# Nanobody mutations against a Parcubacteria rhodanese domain-containing protein

Target, a rhodanese domain-containing protein from the Parcubacteria group: MNSRQAYLQLRTHLLDCNMMEVTPQRLKEEVEKGTSMSIVDLQDAHEYEHSHIPGAVNIEFEKFEVEYTDILRDKDQTIVLYGEYDELGKGSESASTLEAAGYTKVGRVVGGLMGWKEAGYPTDGGRES

Starting nanobody binder, numbered sequentially: QVQLVESGGGLVQAGGSLRLSCTASGYSFSRRDFAWYRQAPGKERELVAAILFDGKAGYADSVKGRFTISRDNTKNTVSLQMDSLKPEDTAVYYCNAPARYESESEDYDFWGQGTQVTVSS

Predicted structure:
């Protein structure tokens, strides 16, 4: 019996109820069109410096609850969040936090940074750890 | 170290109610999810209910409308109110703080020792 899978399915359902999902392909299109949005990278600062989606700002997941209000001031701007490669994790939690705080256009990047790279899109960074 | 301690189990007649409680110690309660599982003799352990860090709750189909999970972050307590109990609800009930997506650490997947619930007809 894989009761952990039952929990993960339930968690995904509860977190994704009102959440927008953005594929890497759609995100690239919106950036190329010049759409006004915030792309939030939830990686540790070290990982962000090494590799991130172009244009993303870093708010480390462990500091998200403390820092987001100072960085994400426009509750009506489109905000998409991502982590390294855990689609059911950090992005979904941080998006749920923003939705509970009254942010109206919040989503997550499907597949996170890994999904972006697998789609063949370039990253910014290049710093060695 | 983290401990989860269940209480409130016992014997109850069908149609009755029980309230289970789980208290966490040594644990940062407010950012974590909690769940109740149950296991009847000869059956696999099954998820009963979960409550997320933000208070969203979900239930197995077999208990929807009869069971209510709740949390009190100030008392580090998760509760399961069980109404309209049936003999098939008889099981050992376990409080669980499931491992989050921090994939390297089984230390974050914590279980209580369980409390017996017996529903007689």
């Amino acid at each position: 019996m894989n009761s952990r899978q039952a929990y993960l399915q339930l968690r995904t359902h509860l977190l994704d109820c009102n959440m927008m999902e953005v594929t890497p392909q759609r995100l690239k299109e919106e950036v190329e069109k010049g759409t006004s949005m915030s792309i939030v990278d939830l990686q540790d600062a070290h990982e962000y410096e090494h590799s991130h989606i172009p244009g993303a700002v870093n708010i480390e997941f462990e500091k998200f609850e403390v820092e987001y209000t100072d960085i994400l001031r426009d509750k009506d701007q489109t905000i998409v969040l991502y982590g390294e490669y855990d689609e059911l994790g950090k992005g979904s939690e941080s998006a749920s936090t923003l939705e509970a705080a009254g942010y109206t256009k919040v989503g997550r990047v499907v597949g996170g940074l890994m999904g972006w790279k697998e789609a063949g899109y370039p990253t910014d960074g290049g710093r060695e750890s | 170290q983290v401990q989860l301690v269940e209480s409130g189990g016992g014997l109850v007649q069908a149609g009755g109610s029980l309230r289970l409680s789980c208290t966490a110690s040594g644990y940062s309660f407010s950012r974590r999810d909690f769940a109740w599982y149950r296991q009847a003799p000869g059956k696999e352990r099954e998820l009963v209910a979960a409550i997320l860090f933000d208070g969203k709750a979900g239930y197995a189909d077999s208990v929807k409308g009869r069971f209510t999970i709740s949390r009190d972050n100030t008392k580090n307590t998760v509760s399961l109110q069980m109404d309209s109990l049936k003999p098939e609800d008889t099981a050992v009930y376990y409080c669980n703080a499931p491992a989050r997506y921090e994939s390297e650490s089984e230390d974050y997947d914590f279980w209580g020792q369980g409390t017996q619930v017996t529903v007689s007809s």

All structures and binding effects described here were computed, not measured.

## Trial 1: arginine 31 to glycine

The arginine 31 to glycine variant of the binder was predicted to bind about as tightly as the parent sequence. In CDR1, Arg31 had only grazed target Phe61, Glu62 and Glu65, and glycine made no persistent contact, so little appeared to be lost. The mutation was not retained.

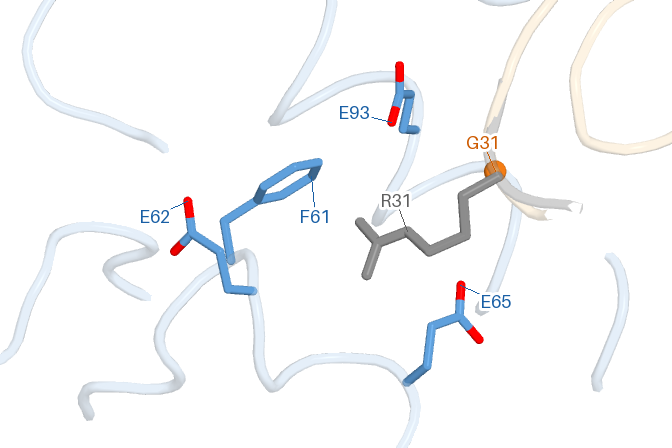
Arginine 31 to glycine (old side chain gray, new orange) near target Phe61, Glu62, Glu65 and Glu93 (blue). Throughout, dashed lines are the polar contacts of just the one model drawn; the description keeps to bonds found in a majority of the models.

## Trial 2: alanine 57 to leucine, tyrosine 101 to threonine

For alanine 57 to leucine with tyrosine 101 to threonine, the predicted binding outlook was negative, and the complex could not be modelled reliably. Binder Ala57 (CDR2) had brushed target Leu14, while Tyr101 (CDR3) had rested against target Phe61, Gly89 and Lys90. Threonine may have been too short to replace that packing, although either mutation could have been responsible.

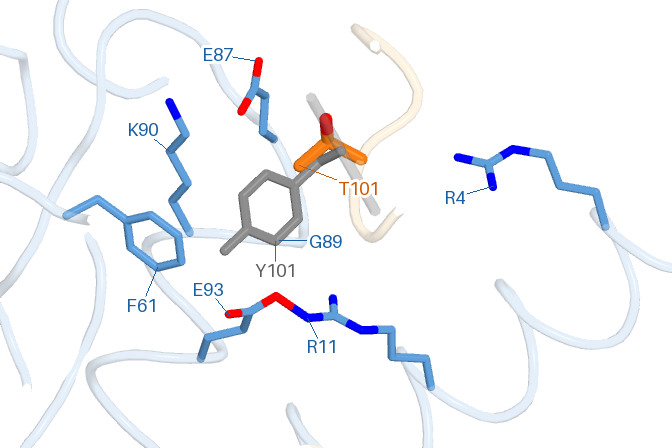
Tyrosine 101 to threonine, with target Phe61, Gly89, Lys90 and nearby residues.

## Trial 3: phenylalanine 53 to isoleucine, arginine 100 to alanine

With phenylalanine 53 changed to isoleucine and arginine 100 to alanine, the binder was expected to grip more loosely than the parent sequence, and its placement was uncertain. Both original residues had engaged target Glu93, Phe53 (CDR2) by packing and Arg100 (CDR3) by a salt bridge that alanine cannot form.

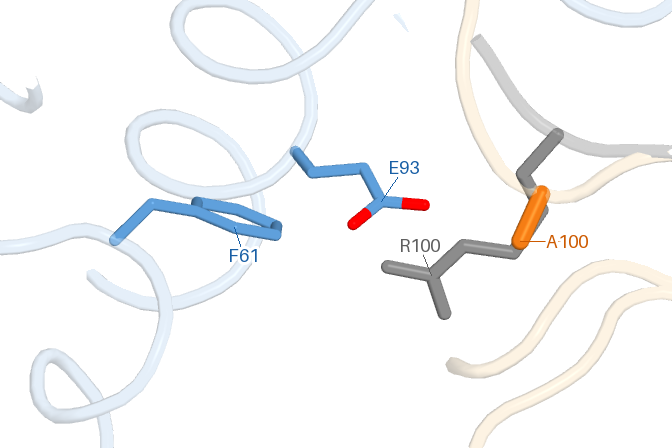
Arginine 100 to alanine, overlaid on the parent pose beside target Phe61 and Glu93.

## Trial 4: alanine 57 to leucine, proline 98 to methionine

The variant combining alanine 57 to leucine and proline 98 to methionine was predicted to bind less tightly, with no dependable binding mode. Binder Pro98 had lain against target Tyr7, and its rigid ring may have shaped CDR3. Leu57, shared with trial 2, was an equally possible cause.

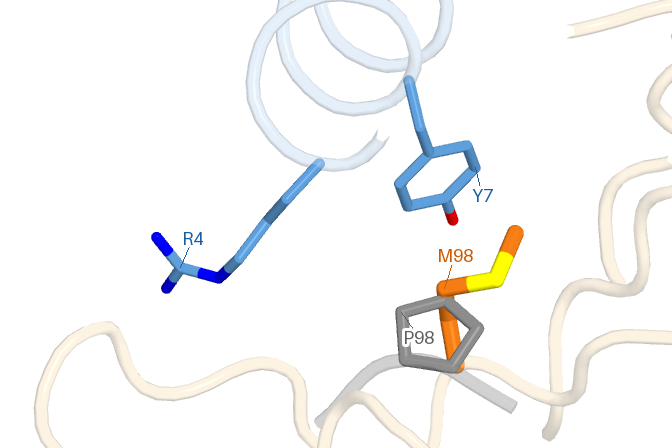
Proline 98 to methionine beside target Arg4 and Tyr7.

## Trial 5: aspartate 33 to asparagine, leucine 52 to asparagine

Mutating aspartate 33 and leucine 52 to asparagine gave an unfavorable binding forecast and an unresolved orientation. Binder Asp33 (CDR1) had hydrogen-bonded to target Tyr7 and formed a salt bridge with Arg11, while binder Leu52 (CDR2) had covered target Arg11, Leu14 and Leu15. The mutations removed a complementary charge and a hydrophobic surface together, and either loss could have mattered.

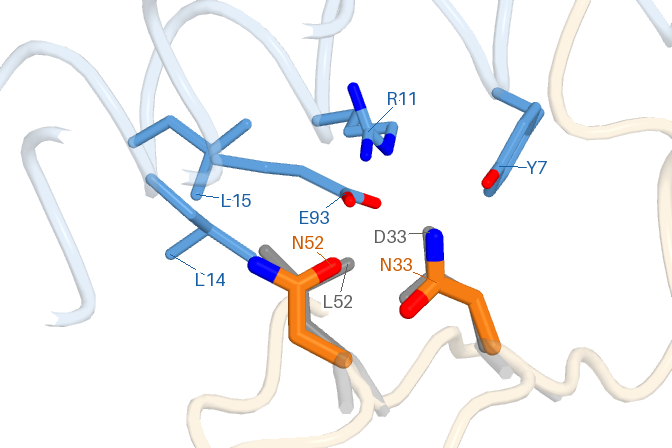
Aspartate 33 and leucine 52 to asparagine, overlaid on the parent pose near target Tyr7, Arg11, Leu14 and Leu15.

## Trial 6: phenylalanine 53 to serine, aspartate 54 to asparagine

After phenylalanine 53 to serine and aspartate 54 to asparagine, the modelled grip roughly matched that of the parent sequence, which was kept. Binder Ser53 only skimmed target Glu93, and Asn54 only skimmed target Leu15. The hydrogen bonds from binder Asp54 and Lys56 to target Ser96 disappeared, suggesting that these CDR2 contacts had contributed little.

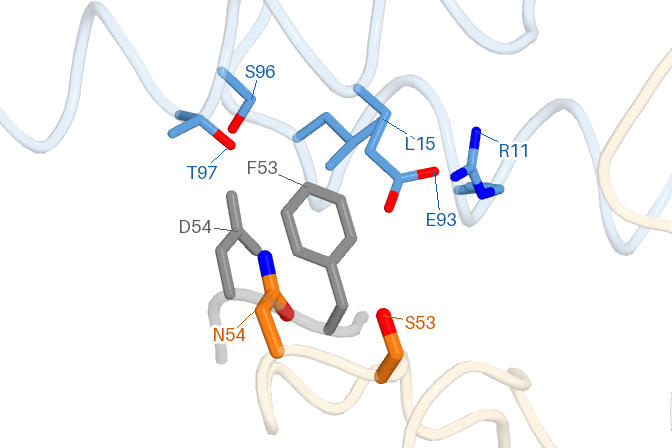
Phenylalanine 53 to serine and aspartate 54 to asparagine near target Leu15, Glu93 and Ser96.

## Trial 7: arginine 31 to glycine, aspartate 54 to leucine

The arginine 31 to glycine, aspartate 54 to leucine variant was predicted to bind far more tightly and became the parent sequence. Where Asp54 had bonded to target Ser96, Leu54 nestled against target Phe61, Phe64 and Glu93, and its backbone hydrogen-bonded to Glu93. Binder Ser30 also gained a bond to target Glu62. Because Gly31 alone had been neutral, the gain probably came from placing a hydrophobic side chain against the aromatic rings.

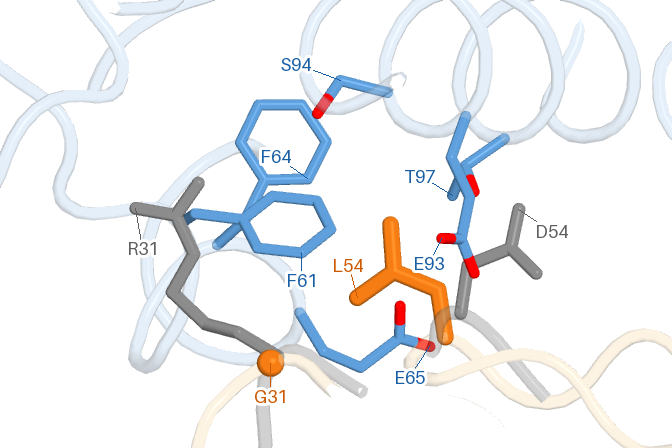
Aspartate 54 to leucine and arginine 31 to glycine near target Phe61, Phe64 and Glu93, with the old binder overlaid on the new pose.

## Trial 8: glycine 58 to phenylalanine, proline 98 to asparagine

For glycine 58 to phenylalanine with proline 98 to asparagine, the computed binding outlook was strongly negative. Binder Gly58 (CDR2) had scarcely reached the target, whereas Phe58 met target Tyr7, Leu10, Arg11 and Leu14. Binder Asn98 kept the packing on target Tyr7 and bonded to Arg4. Binder Leu47 lost target Ala6, and binder Lys56 lost its bond to the target Leu14 backbone, but the contacts did not readily explain so large a decline.

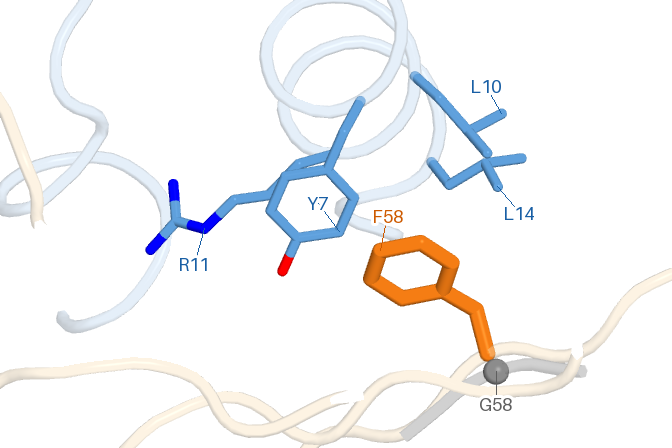
Glycine 58 to phenylalanine against target Tyr7, Leu10, Arg11 and Leu14.

## Trial 9: tyrosine 101 to leucine

Once tyrosine 101 was changed to leucine, the binder was expected to grip more tightly, and the mutation was carried forward. In the parent sequence, Tyr101 had packed against target Leu88. Leucine added target Leu8 and Arg11, apparently fitting this partly aliphatic surface better. Neighboring binder Glu102 gained hydrogen bonds to the backbone of target Glu84 and Tyr85, despite approaching the negative charge of Glu84.

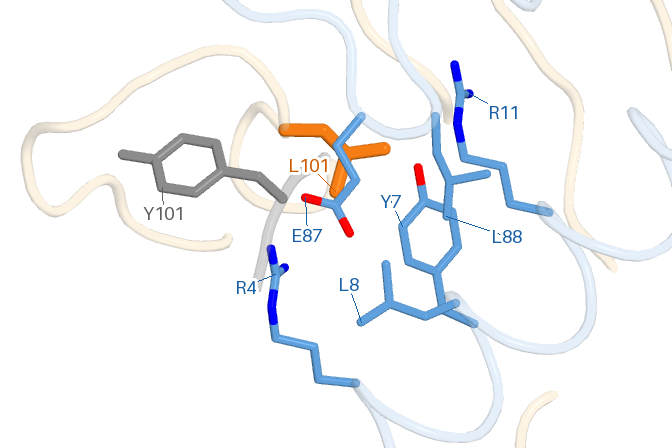
Tyrosine 101 to leucine among target Leu8, Arg11 and Leu88.

## Trial 10: leucine 54 to isoleucine, glutamate 102 to glycine

The variant with leucine 54 to isoleucine and glutamate 102 to glycine was predicted to bind much less tightly, and no convincing complex emerged. Binder Glu102 had bonded to the backbone of target Glu84, Tyr85 and Lys90, an anchor that glycine lacks the side chain to supply. Isoleucine's different branching might also have disturbed the packing of position 54 against target Phe61 and Glu93.

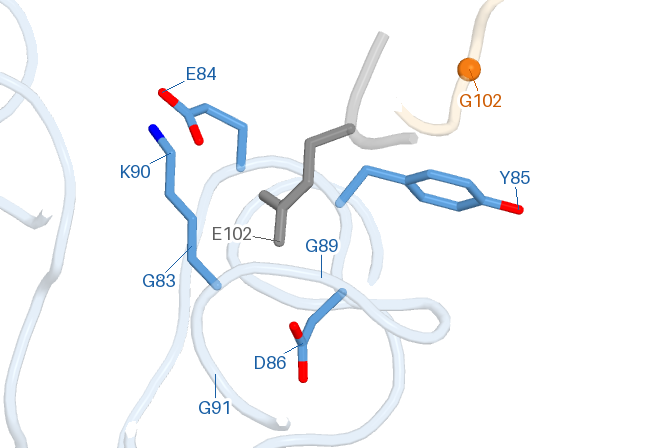
Glutamate 102 to glycine, overlaid on the parent pose beside target Glu84, Tyr85 and Lys90.

## Trial 11: glycine 55 to aspartate, alanine 57 to glycine

Glycine 55 to aspartate with alanine 57 to glycine had a very poor binding forecast and could not be positioned reliably. These CDR2 residues had made only glancing contact with target Glu93 and Leu14, respectively. Aspartate may have been repelled by nearby target glutamates, or the new glycine may have loosened the loop.

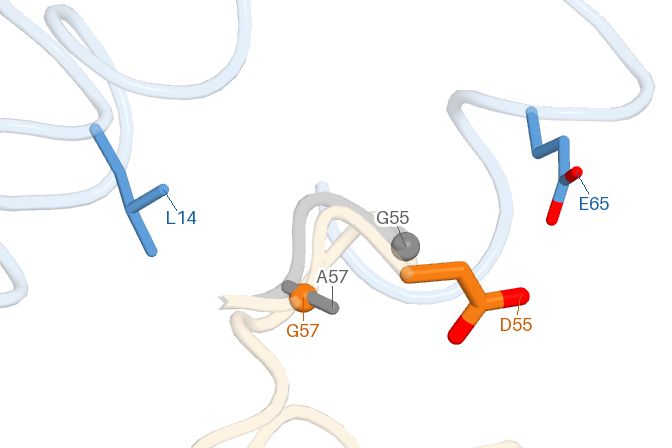
Glycine 55 to aspartate and alanine 57 to glycine, overlaid on the parent pose near target Leu14 and Glu65.

## Trial 12: serine 28 to threonine, glycine 55 to histidine

With serine 28 changed to threonine and glycine 55 to histidine, the modelled grip tightened, and both mutations entered the parent sequence. Binder position 28 (CDR1) made no lasting contact before or after. His55 reached target Glu65 with a hydrogen bond unavailable to Gly55. Binder Leu54 and framework Asn73 also engaged that glutamate, making histidine the likelier contributor.

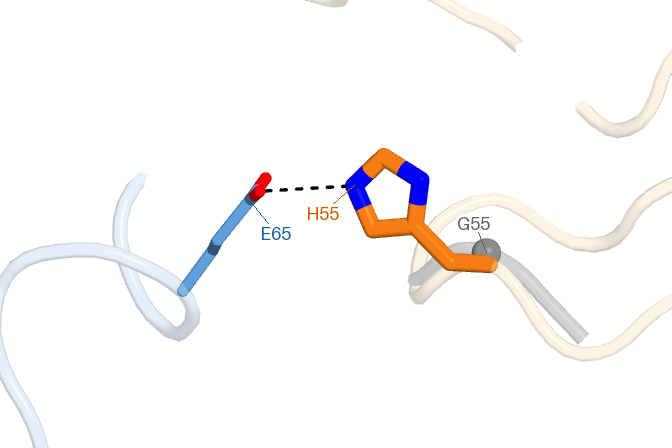
Glycine 55 to histidine beside target Glu65.

## Trial 13: aspartate 33 to glutamate, leucine 54 to alanine

The aspartate 33 to glutamate, leucine 54 to alanine variant was predicted to bind far less tightly. Binder Glu33 preserved the hydrogen bond to target Tyr7 and the salt bridge to Arg11, although binder Leu52 and Leu101 lost contact with that arginine. Ala54 kept its backbone bond to target Glu93 but no longer reached Phe61, Phe64 or Glu65. Lost hydrophobic packing was a plausible cause, though neither mutation was tested alone.

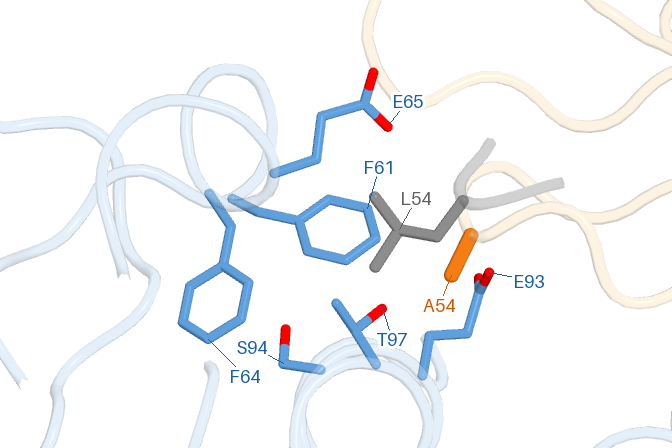
Leucine 54 to alanine near target Phe61, Phe64, Glu65 and Glu93.

## Trial 14: histidine 55 to asparagine

For histidine 55 to asparagine, the predicted binding outlook was sharply negative. Asn55 merely brushed target Glu65 and Glu93, and the contacts of binder Leu54 and Asn73 with Glu65 vanished along with the histidine's bond. Asparagine can also donate hydrogen bonds, so the reach or shape of histidine probably mattered.

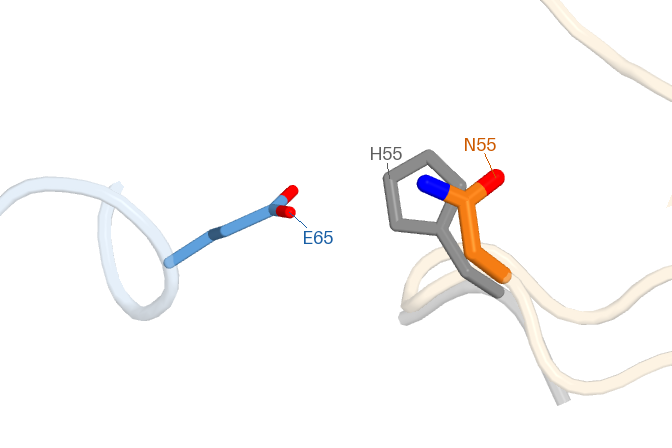
Histidine 55 to asparagine beside target Glu65.

## Trial 15: glycine 58 to arginine

Once glycine 58 was changed to arginine, the binder was expected to grip far more loosely, and its docking became uncertain. Gly58 had lightly touched target Leu10 and Leu14. Together with trial 8, this suggested that a bulky side chain was poorly accommodated there.

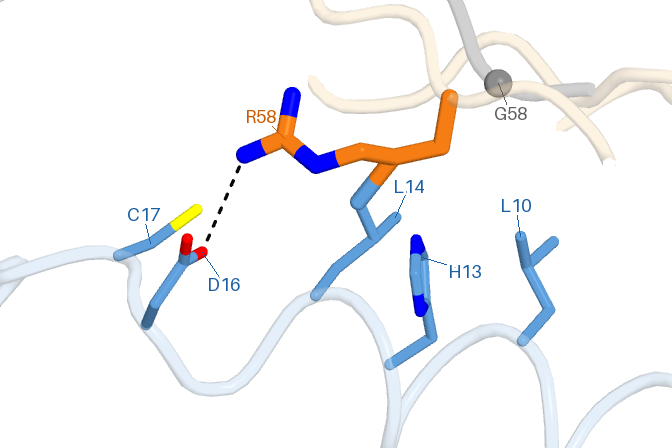
Glycine 58 to arginine near target Leu10 and Leu14.

## Trial 16: glycine 31 to arginine, leucine 54 to aspartate

The variant reverting glycine 31 to arginine and leucine 54 to aspartate was predicted to bind much less tightly, in a shifted pose. Binder Arg31 grazed target Glu62 and Glu65, while Asp54 abandoned target Phe61 and Phe64 to bond with Ser96. The salt bridge from binder Arg100 to target Glu93 returned but apparently did not compensate, supporting the interpretation of trial 7.

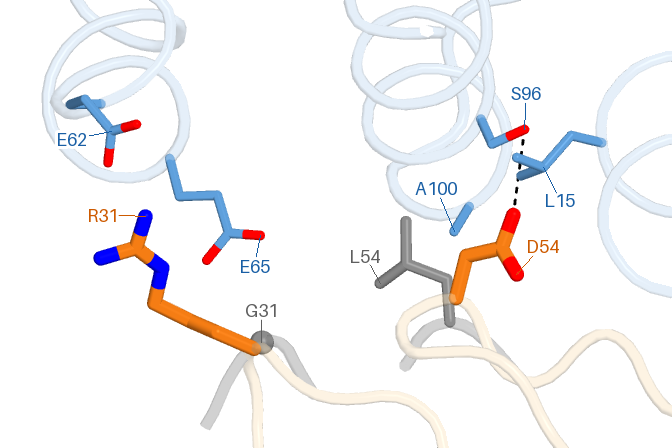
Leucine 54 to aspartate and glycine 31 to arginine near target Glu62, Glu65 and Ser96, with the old binder overlaid on the new pose.

## Final design and target preferences

The best design came from trial 12 and carried Thr28, Gly31, Leu54, His55 and Leu101. It had a confidently modelled interface and was predicted to bind far more tightly than the starting binder.

Final sequence: QVQLVESGGGLVQAGGSLRLSCTASGYTFSGRDFAWYRQAPGKERELVAAILFLHKAGYADSVKGRFTISRDNTKNTVSLQMDSLKPEDTAVYYCNAPARLESESEDYDFWGQGTQVTVSS

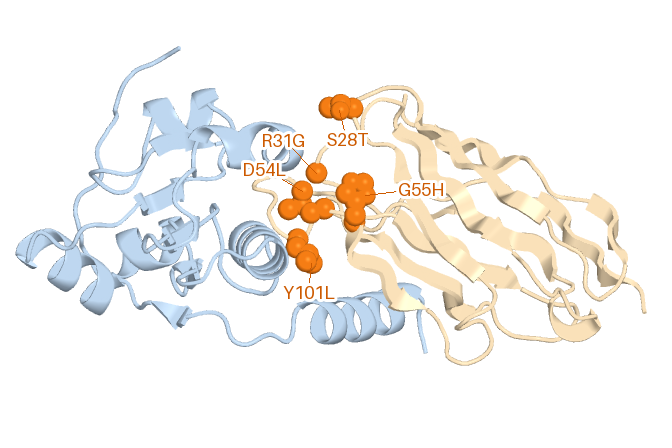
The final complex, with the target pale blue, the binder pale orange and the mutated side chains as orange spheres.

The predictions favored leucine at binder position 54 against target Phe61 and Phe64, histidine at 55 to bond with target Glu65, and leucine at 101 against target Arg11 and Leu88. They also supported keeping acidic Asp33 facing target Tyr7 and Arg11, hydrophobic Leu52 over target Leu14 and Leu15, Pro98 against target Tyr7, and Glu102 bonded to the backbone of the target's Glu84 loop, although these were changed only in paired mutations.

The predictions disfavored bulk at binder position 58 and asparagine at 55. With less certainty, they argued against a small or acidic residue at 54, an acid at 55 and replacement of Ala57.